The target was an Hpt domain-containing protein from Novosphingobium.

Target sequence: MAYLGEAIDAHLVRALGDDPELRRELRRAFLDSALAALDLMQRARCDANWRQAAERLKGLAATFHGDELITLADEAIAGVPGDPAIVRRIRRLLDEIDPAA

Starting nanobody, numbered sequentially along the chain: QVQLVESGGGSVQAGGSLRLSCAASGQTSSIRIIGWFRQAPGKEREGVAALLIMIDFPYYADSVKGRFTVSLDNAKNTVYLQMNSLKPEDTALYYCAAQLEGITYPTDENDYDYWGQGTQVTVSA

Backbone model:
Amino acid sequence: MAYLGEAIDAHLVRALGDDPELRRELRRAFLDSALAALDLMQRARCDANWRQAAERLKGLAATFHGDELITLADEAIAGVPGDPAIVRRIRRLLDEIDPAA
Amino acid sequence: QVQLVESGGGSVQAGGSLRLSCAASGQTSSIRIIGWFRQAPGKEREGVAALLIMIDFPYYADSVKGRFTVSLDNAKNTVYLQMNSLKPEDTALYYCAAQLEGITYPTDENDYDYWGQGTQVTVSA
């Protein structure tokens, strides 16, 4: 199974061609947005806010073809709101992405 | 199913400004990219700007960088194209378009599934 960063990079190469600067900008924008959505999940005060943040994370993952992140976001949507285990798994996955590469 | 309606076109003198609106309705939560395209008489339609909705990331063709700005008003499901320092060569029928898939090249019209009717922009010398 490819790592999340590799899957996203492969999609970005396919979609945008050989433009390394644009790929770096989009990777950084993806990572920043995904971490913000994860923070909203972690700080959610009700089930609806948890689900909204997890759905946003799923949309980000789908947009960038990050299949492993889609799977984890679906687990968060279907699982217990506030579950710290799924938050840790998602954070570990996002930590694989080097924003400077 | 998405519907797009452009508005805000008109006539201005060179150096002037216009703001175009693209109001979306229907399954708007599925929209991934809103693109702005233009077609001048006798020319092929070309992409000028796009907004990747989920990350609020704008993209601009070189011919409009620094002059055009794209932005989103989520409350109104509307994307704006602010056009400043307009030139006669900006005269065209302007379209907004929506793509519901993942990231594709933002100015490739073949990747957009839904289109508005267009709004005319005329810039006189």

All structures and binding outcomes here were predictions, and none was checked by experiment.

## L52E and I103S

With L52E in CDR2 and I103S in CDR3, the nanobody was predicted to bind far worse than the starting reference, and no reliable pose emerged. Its I103 had packed against target T63 and F64 and hydrogen-bonded through its backbone to H11 and T63, while its L52 grazed target L26. Putting polar groups beside this hydrophobic surface probably hurt, though either mutation could have been responsible.

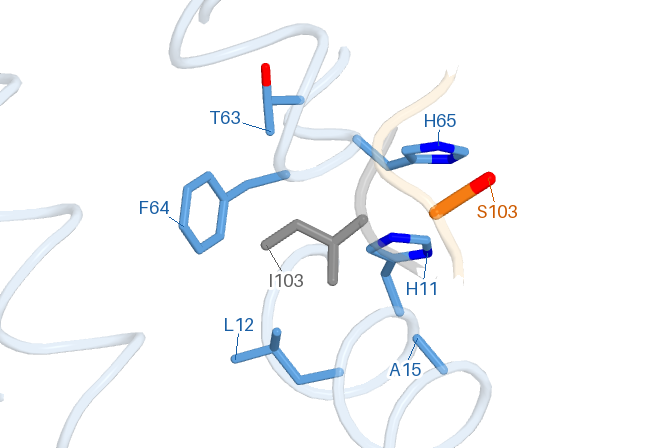
I103S overlaid on the reference pose, with the old side chain gray, the new one orange and target residues, including H11, T63 and F64, blue. Dashes in these pictures mark polar contacts in a single prediction; the text goes by what most predictions agree on, which may be fewer bonds.

## F57L

F57L in CDR2 was predicted to bind worse and left the pose uncertain. The phenylalanine had rested against target L22, E25 and L26. Leucine is also hydrophobic, so the ring's size or flat shape probably mattered.

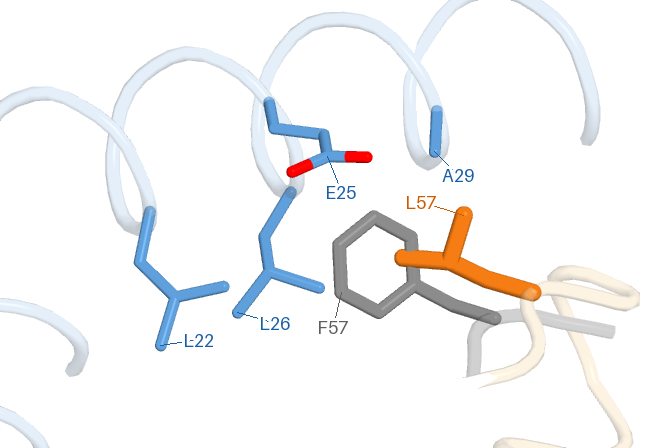
F57L beside target L22, E25, L26 and A29.

## G102S and I103V

Pairing G102S with I103V in CDR3 left predicted binding about the same. Binder residue 102 remained peripheral. The shorter V103 lost the packing on target F64 and the backbone bond to T63, but binder L52 now reached F64, perhaps compensating. The reference stayed unchanged.

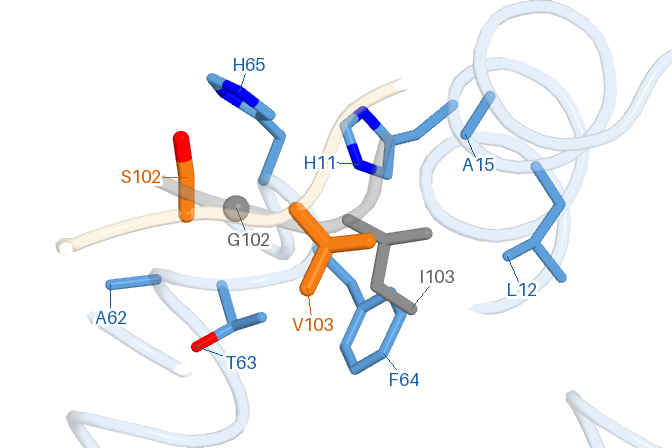
I103V and G102S near target H11, T63, F64 and H65.

## Y59W

Y59W in CDR2 made little difference to predicted binding and was not kept. The larger ring packed on target L16 instead of L22. New packing on target R14, A15 and F64 may have offset the loss of binder I103's backbone hydrogen bonds and I55's contact with target A29.

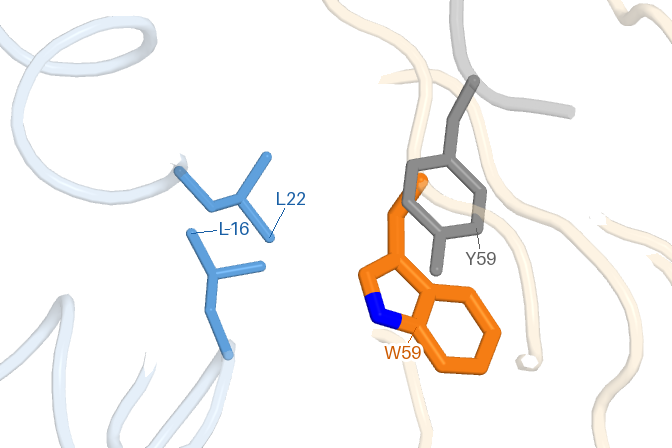
Y59W with target L16 and L22.

## L52I and I55F

The variant carrying L52I and I55F was predicted to bind far worse, with no dependable pose. Binder I55, in CDR2, had packed against target A29 and F64, where an aromatic ring may have been too bulky. The pair could not establish which mutation was responsible.

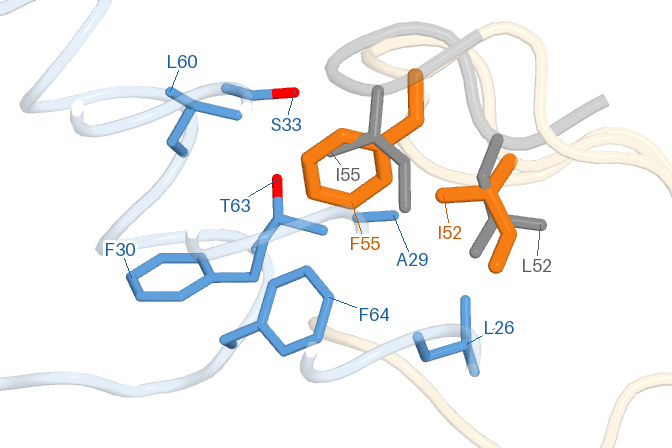
I55F and L52I near target L26, A29 and F64.

## I55N, G102P and P106I

Combining I55N, G102P and P106I gave far worse predicted binding, and the complex could not be modelled convincingly. Asparagine put a polar amide where isoleucine had met target A29 and F64. Binder residues 102 and 106 had made only glancing contacts, but adding one proline and removing another could have reshaped CDR3.

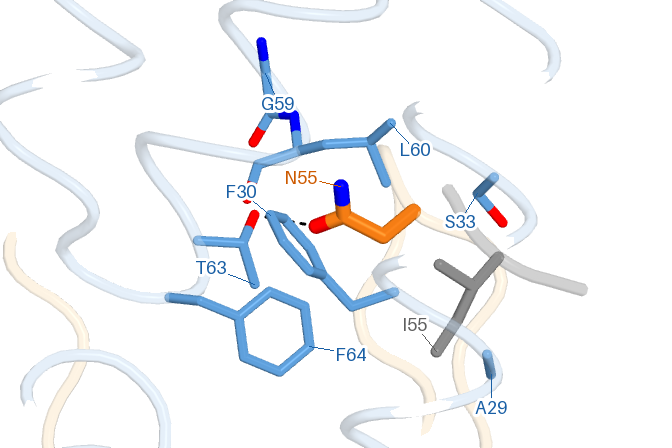
I55N near target A29, F30 and F64.

## I55V and I103L

Together, I55V and I103L were predicted to bind better, and this variant became the reference. V55 preserved the packing on target A29 and F64. L103 lost the hydrogen bond to target H11 but kept the backbone bond to T63, and packed on H11, A15, L26 and F64. Binder L52 also settled against target L26. Leucine's branch, farther from the backbone, may have fitted this patch better, although neither mutation was tested alone.

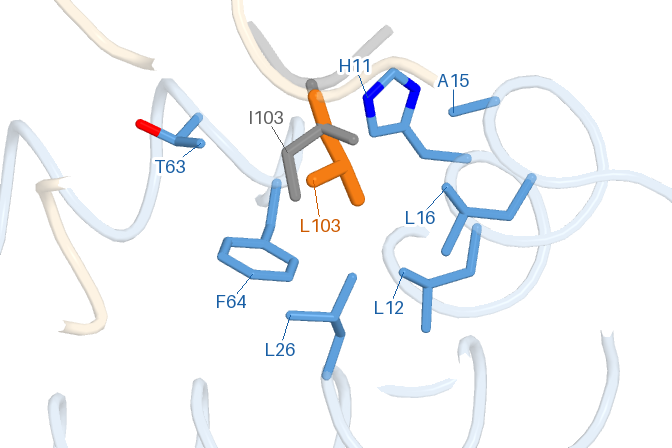
I103L among target H11, A15, L26, T63 and F64.

## L52V, V55F and Y105F

Predicted binding was far worse with L52V, V55F and Y105F, and no clear pose remained. In the reference, binder Y105 of CDR3 packed on target L16, D19 and L22 and hydrogen-bonded to D19. Phenylalanine lacks tyrosine's bonding hydroxyl, and valine shortened the reach toward target L26. Crowding at binder position 55 was again plausible, but unproven.

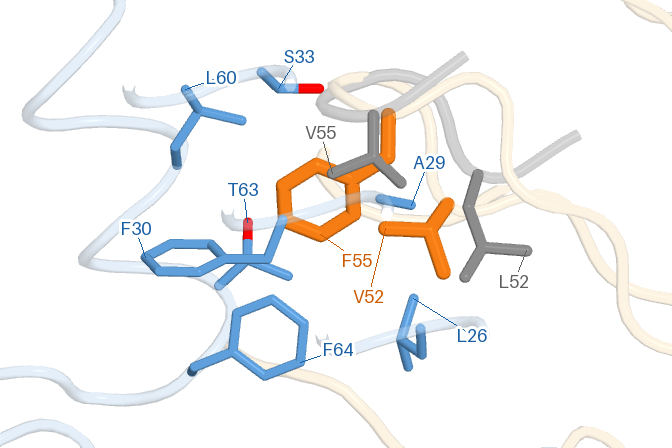
V55F and L52V near target L26, A29 and F64.

## R32K, T104G and P106L

R32K in CDR1, with T104G and P106L in CDR3, was predicted to bind far better, and all were carried forward. K32 packed on target A62 and T63, replacing arginine's hydrogen bond to T63. G104 only brushed target A15, and L106 gave up proline's packing on L22. Binder L103 gained a backbone hydrogen bond to target H65 while losing its packing on H11, and binder Y105 moved from target L16 to R14. Greater backbone freedom may have let CDR3 settle differently, but no single mutation could be credited.

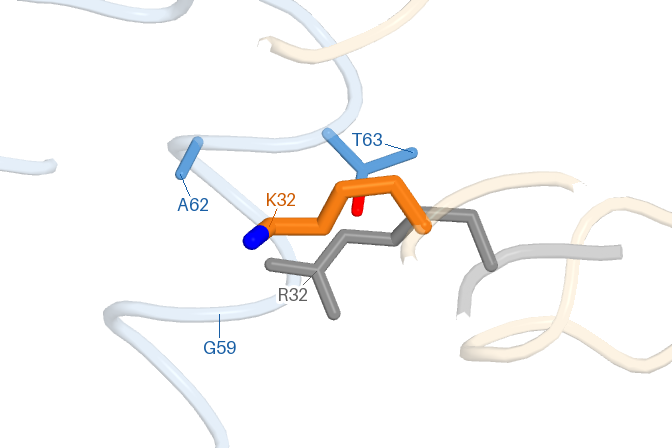
R32K beside target G59, A62 and T63.

## K32T and Y105A

The K32T and Y105A variant was predicted to bind worse. Threonine retained target T63 but no longer packed on A62, and alanine lost most of tyrosine's contact with target R14. Binder L106 gained a backbone bond to target A15 and packing on L16, apparently too little to compensate.

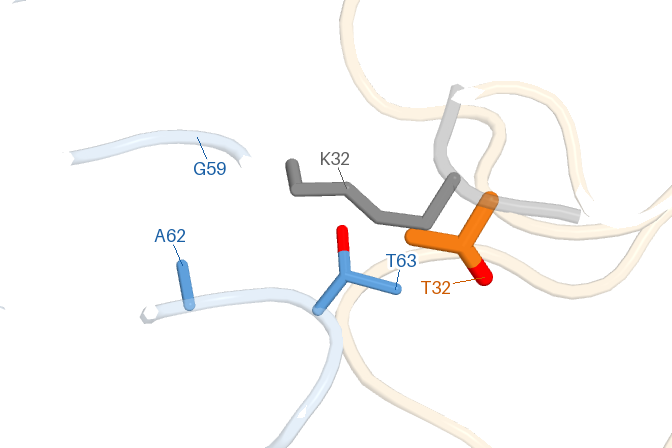
K32T beside target A62 and T63.

## M54D, L103P and E109D

M54D, L103P and E109D together made predicted binding far worse and yielded no trustworthy pose. Binder M54, in CDR2, had packed on target R56, G59 and L60, with a backbone bond to R56; aspartate offered charge in place of that nonpolar reach. Proline at 103 removed a backbone hydrogen-bond donor beside target T63 and H65. Either seemed a likelier cause than the change to binder E109, which had no stable target contact.

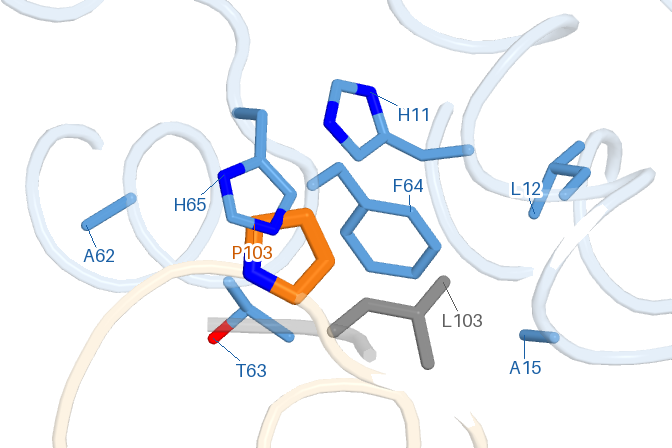
L103P superimposed on the reference pose near target T63, F64 and H65.

## L52F and E101V

With L52F and E101V, the nanobody was predicted to bind far worse. F52 kept target L26 and added F64, while binder residue 101 in CDR3 stayed marginal near target H65. These contacts did not explain the decline; crowding by the ring or loss of the glutamate's charge were both possible.

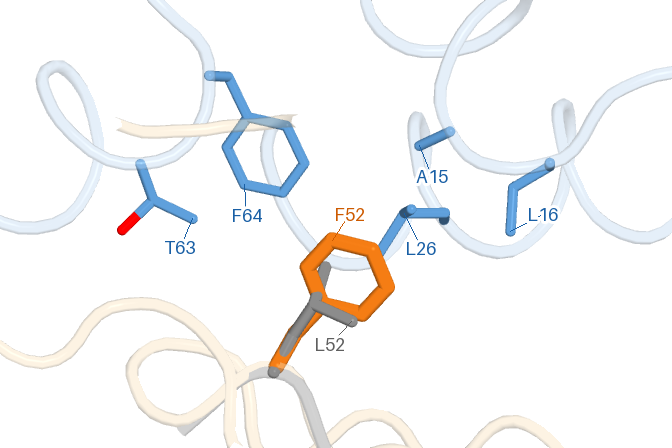
L52F near target L26, T63 and F64.

## L103F

On its own, L103F was predicted to bind far worse. The ring kept leucine's contacts and backbone bonds and added packing on target H11, L26 and T63, while binder K32 lost target A62. Touching more residues evidently did not mean a better fit, and the site was probably too tight for phenylalanine.

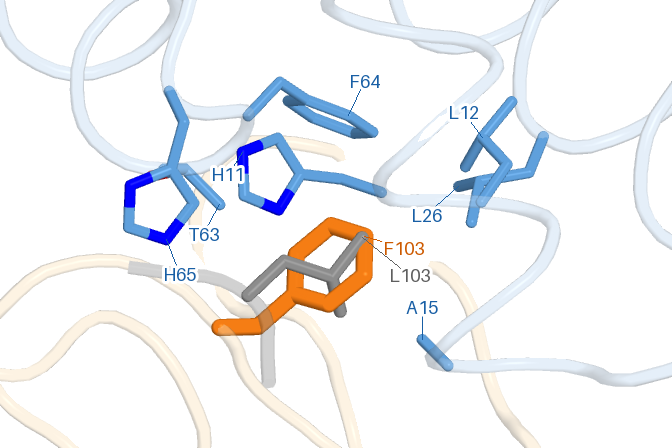
L103F among target H11, L12, A15, L26, T63 and F64.

## L52V, V55P and Y105T

Predicted binding held roughly level with L52V, V55P and Y105T, so the reference was retained. V52 lost target L26, but P55 picked up L26 and L60 alongside A29 and F64, perhaps filling the gap. T105 replaced packing on target R14 with a hydrogen bond to its backbone, and binder M54 lost its bond to target R56. Valine at 52 was thus tolerable in this setting.

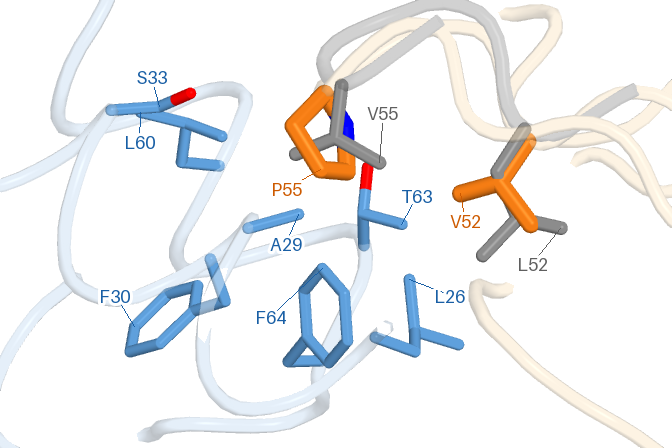
V55P and L52V near target L26, A29, L60 and F64.

## L52W and M54F

L52W with M54F was predicted to bind far worse, without a credible pose. Rigid aromatics replaced the leucine against target L26 and the flexible methionine along R56, G59 and L60. Excess bulk at either position could have prevented close packing.

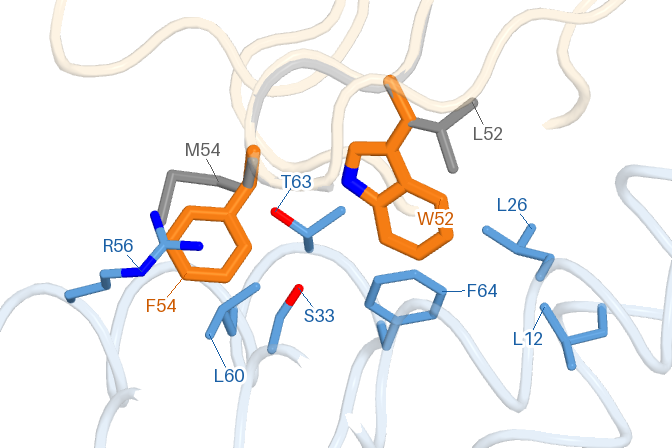
M54F and L52W overlaid on the reference pose near target L26, R56 and L60.

## L52I

L52I alone was predicted to bind better and became the reference. Isoleucine packed on target L26 just as leucine had, so the contacts offered no explanation, though its branching may have improved the local fit. This also pointed to I55F as the likelier problem in their earlier pairing, albeit on a different background.

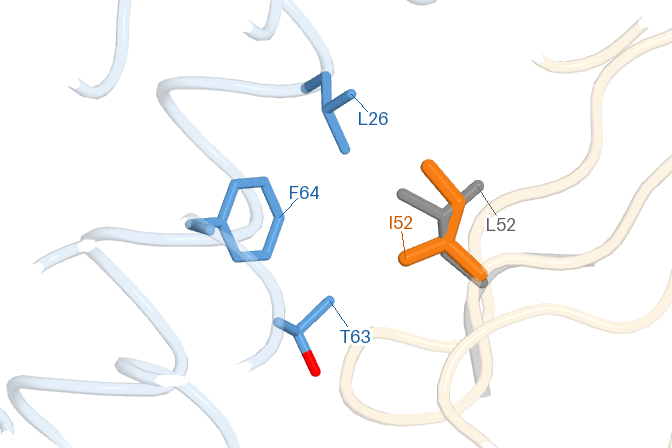
L52I beside target L26, T63 and F64.

## D111G

D111G in CDR3 left predicted binding essentially unchanged and was not adopted. It removed a salt bridge to target R14, suggesting that this charge pair contributed little, perhaps because water competed for it.

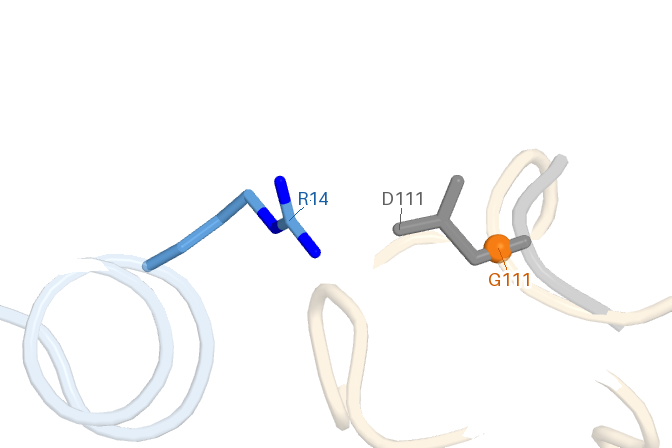
D111G near target R14.

## What the predictions favored

The best design carried R32K, L52I, I55V, I103L, T104G and P106L. It was predicted to bind far better than the starting nanobody, with a confidently modelled interface.

Final sequence: QVQLVESGGGSVQAGGSLRLSCAASGQTSSIKIIGWFRQAPGKEREGVAALIIMVDFPYYADSVKGRFTVSLDNAKNTVYLQMNSLKPEDTALYYCAAQLEGLGYLTDENDYDYWGQGTQVTVSA

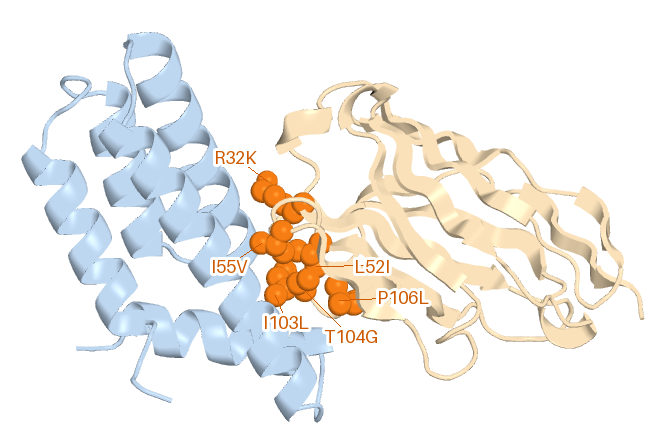
The final complex, with the target pale blue, the binder pale orange and side chains differing from the start shown as orange spheres.

The predictions favored medium-sized aliphatic side chains against the target's hydrophobic helical surface: binder I52 on target L26, V55 on A29 and F64, and L103 on L12, A15 and F64. The backbone of binder residue 103 also bonded to target T63 and H65. Binder F57 was preferred to leucine over target L22, E25 and L26, and M54 lay along target R56, G59 and L60, though it was never changed alone.

At the edges, binder K32 against target A62 and T63 was favored as a group with G104 and L106. There was more freedom at binder positions 59, which accepted tryptophan, 105, which accepted threonine in combination, and 111, whose salt bridge appeared dispensable.

The clearest change to avoid was phenylalanine at binder position 103. Aromatics at 52, 54 or 55, polar or charged residues at those positions or 103, and proline at 102 or 103 also accompanied far worse predicted binding, but only ever alongside other mutations.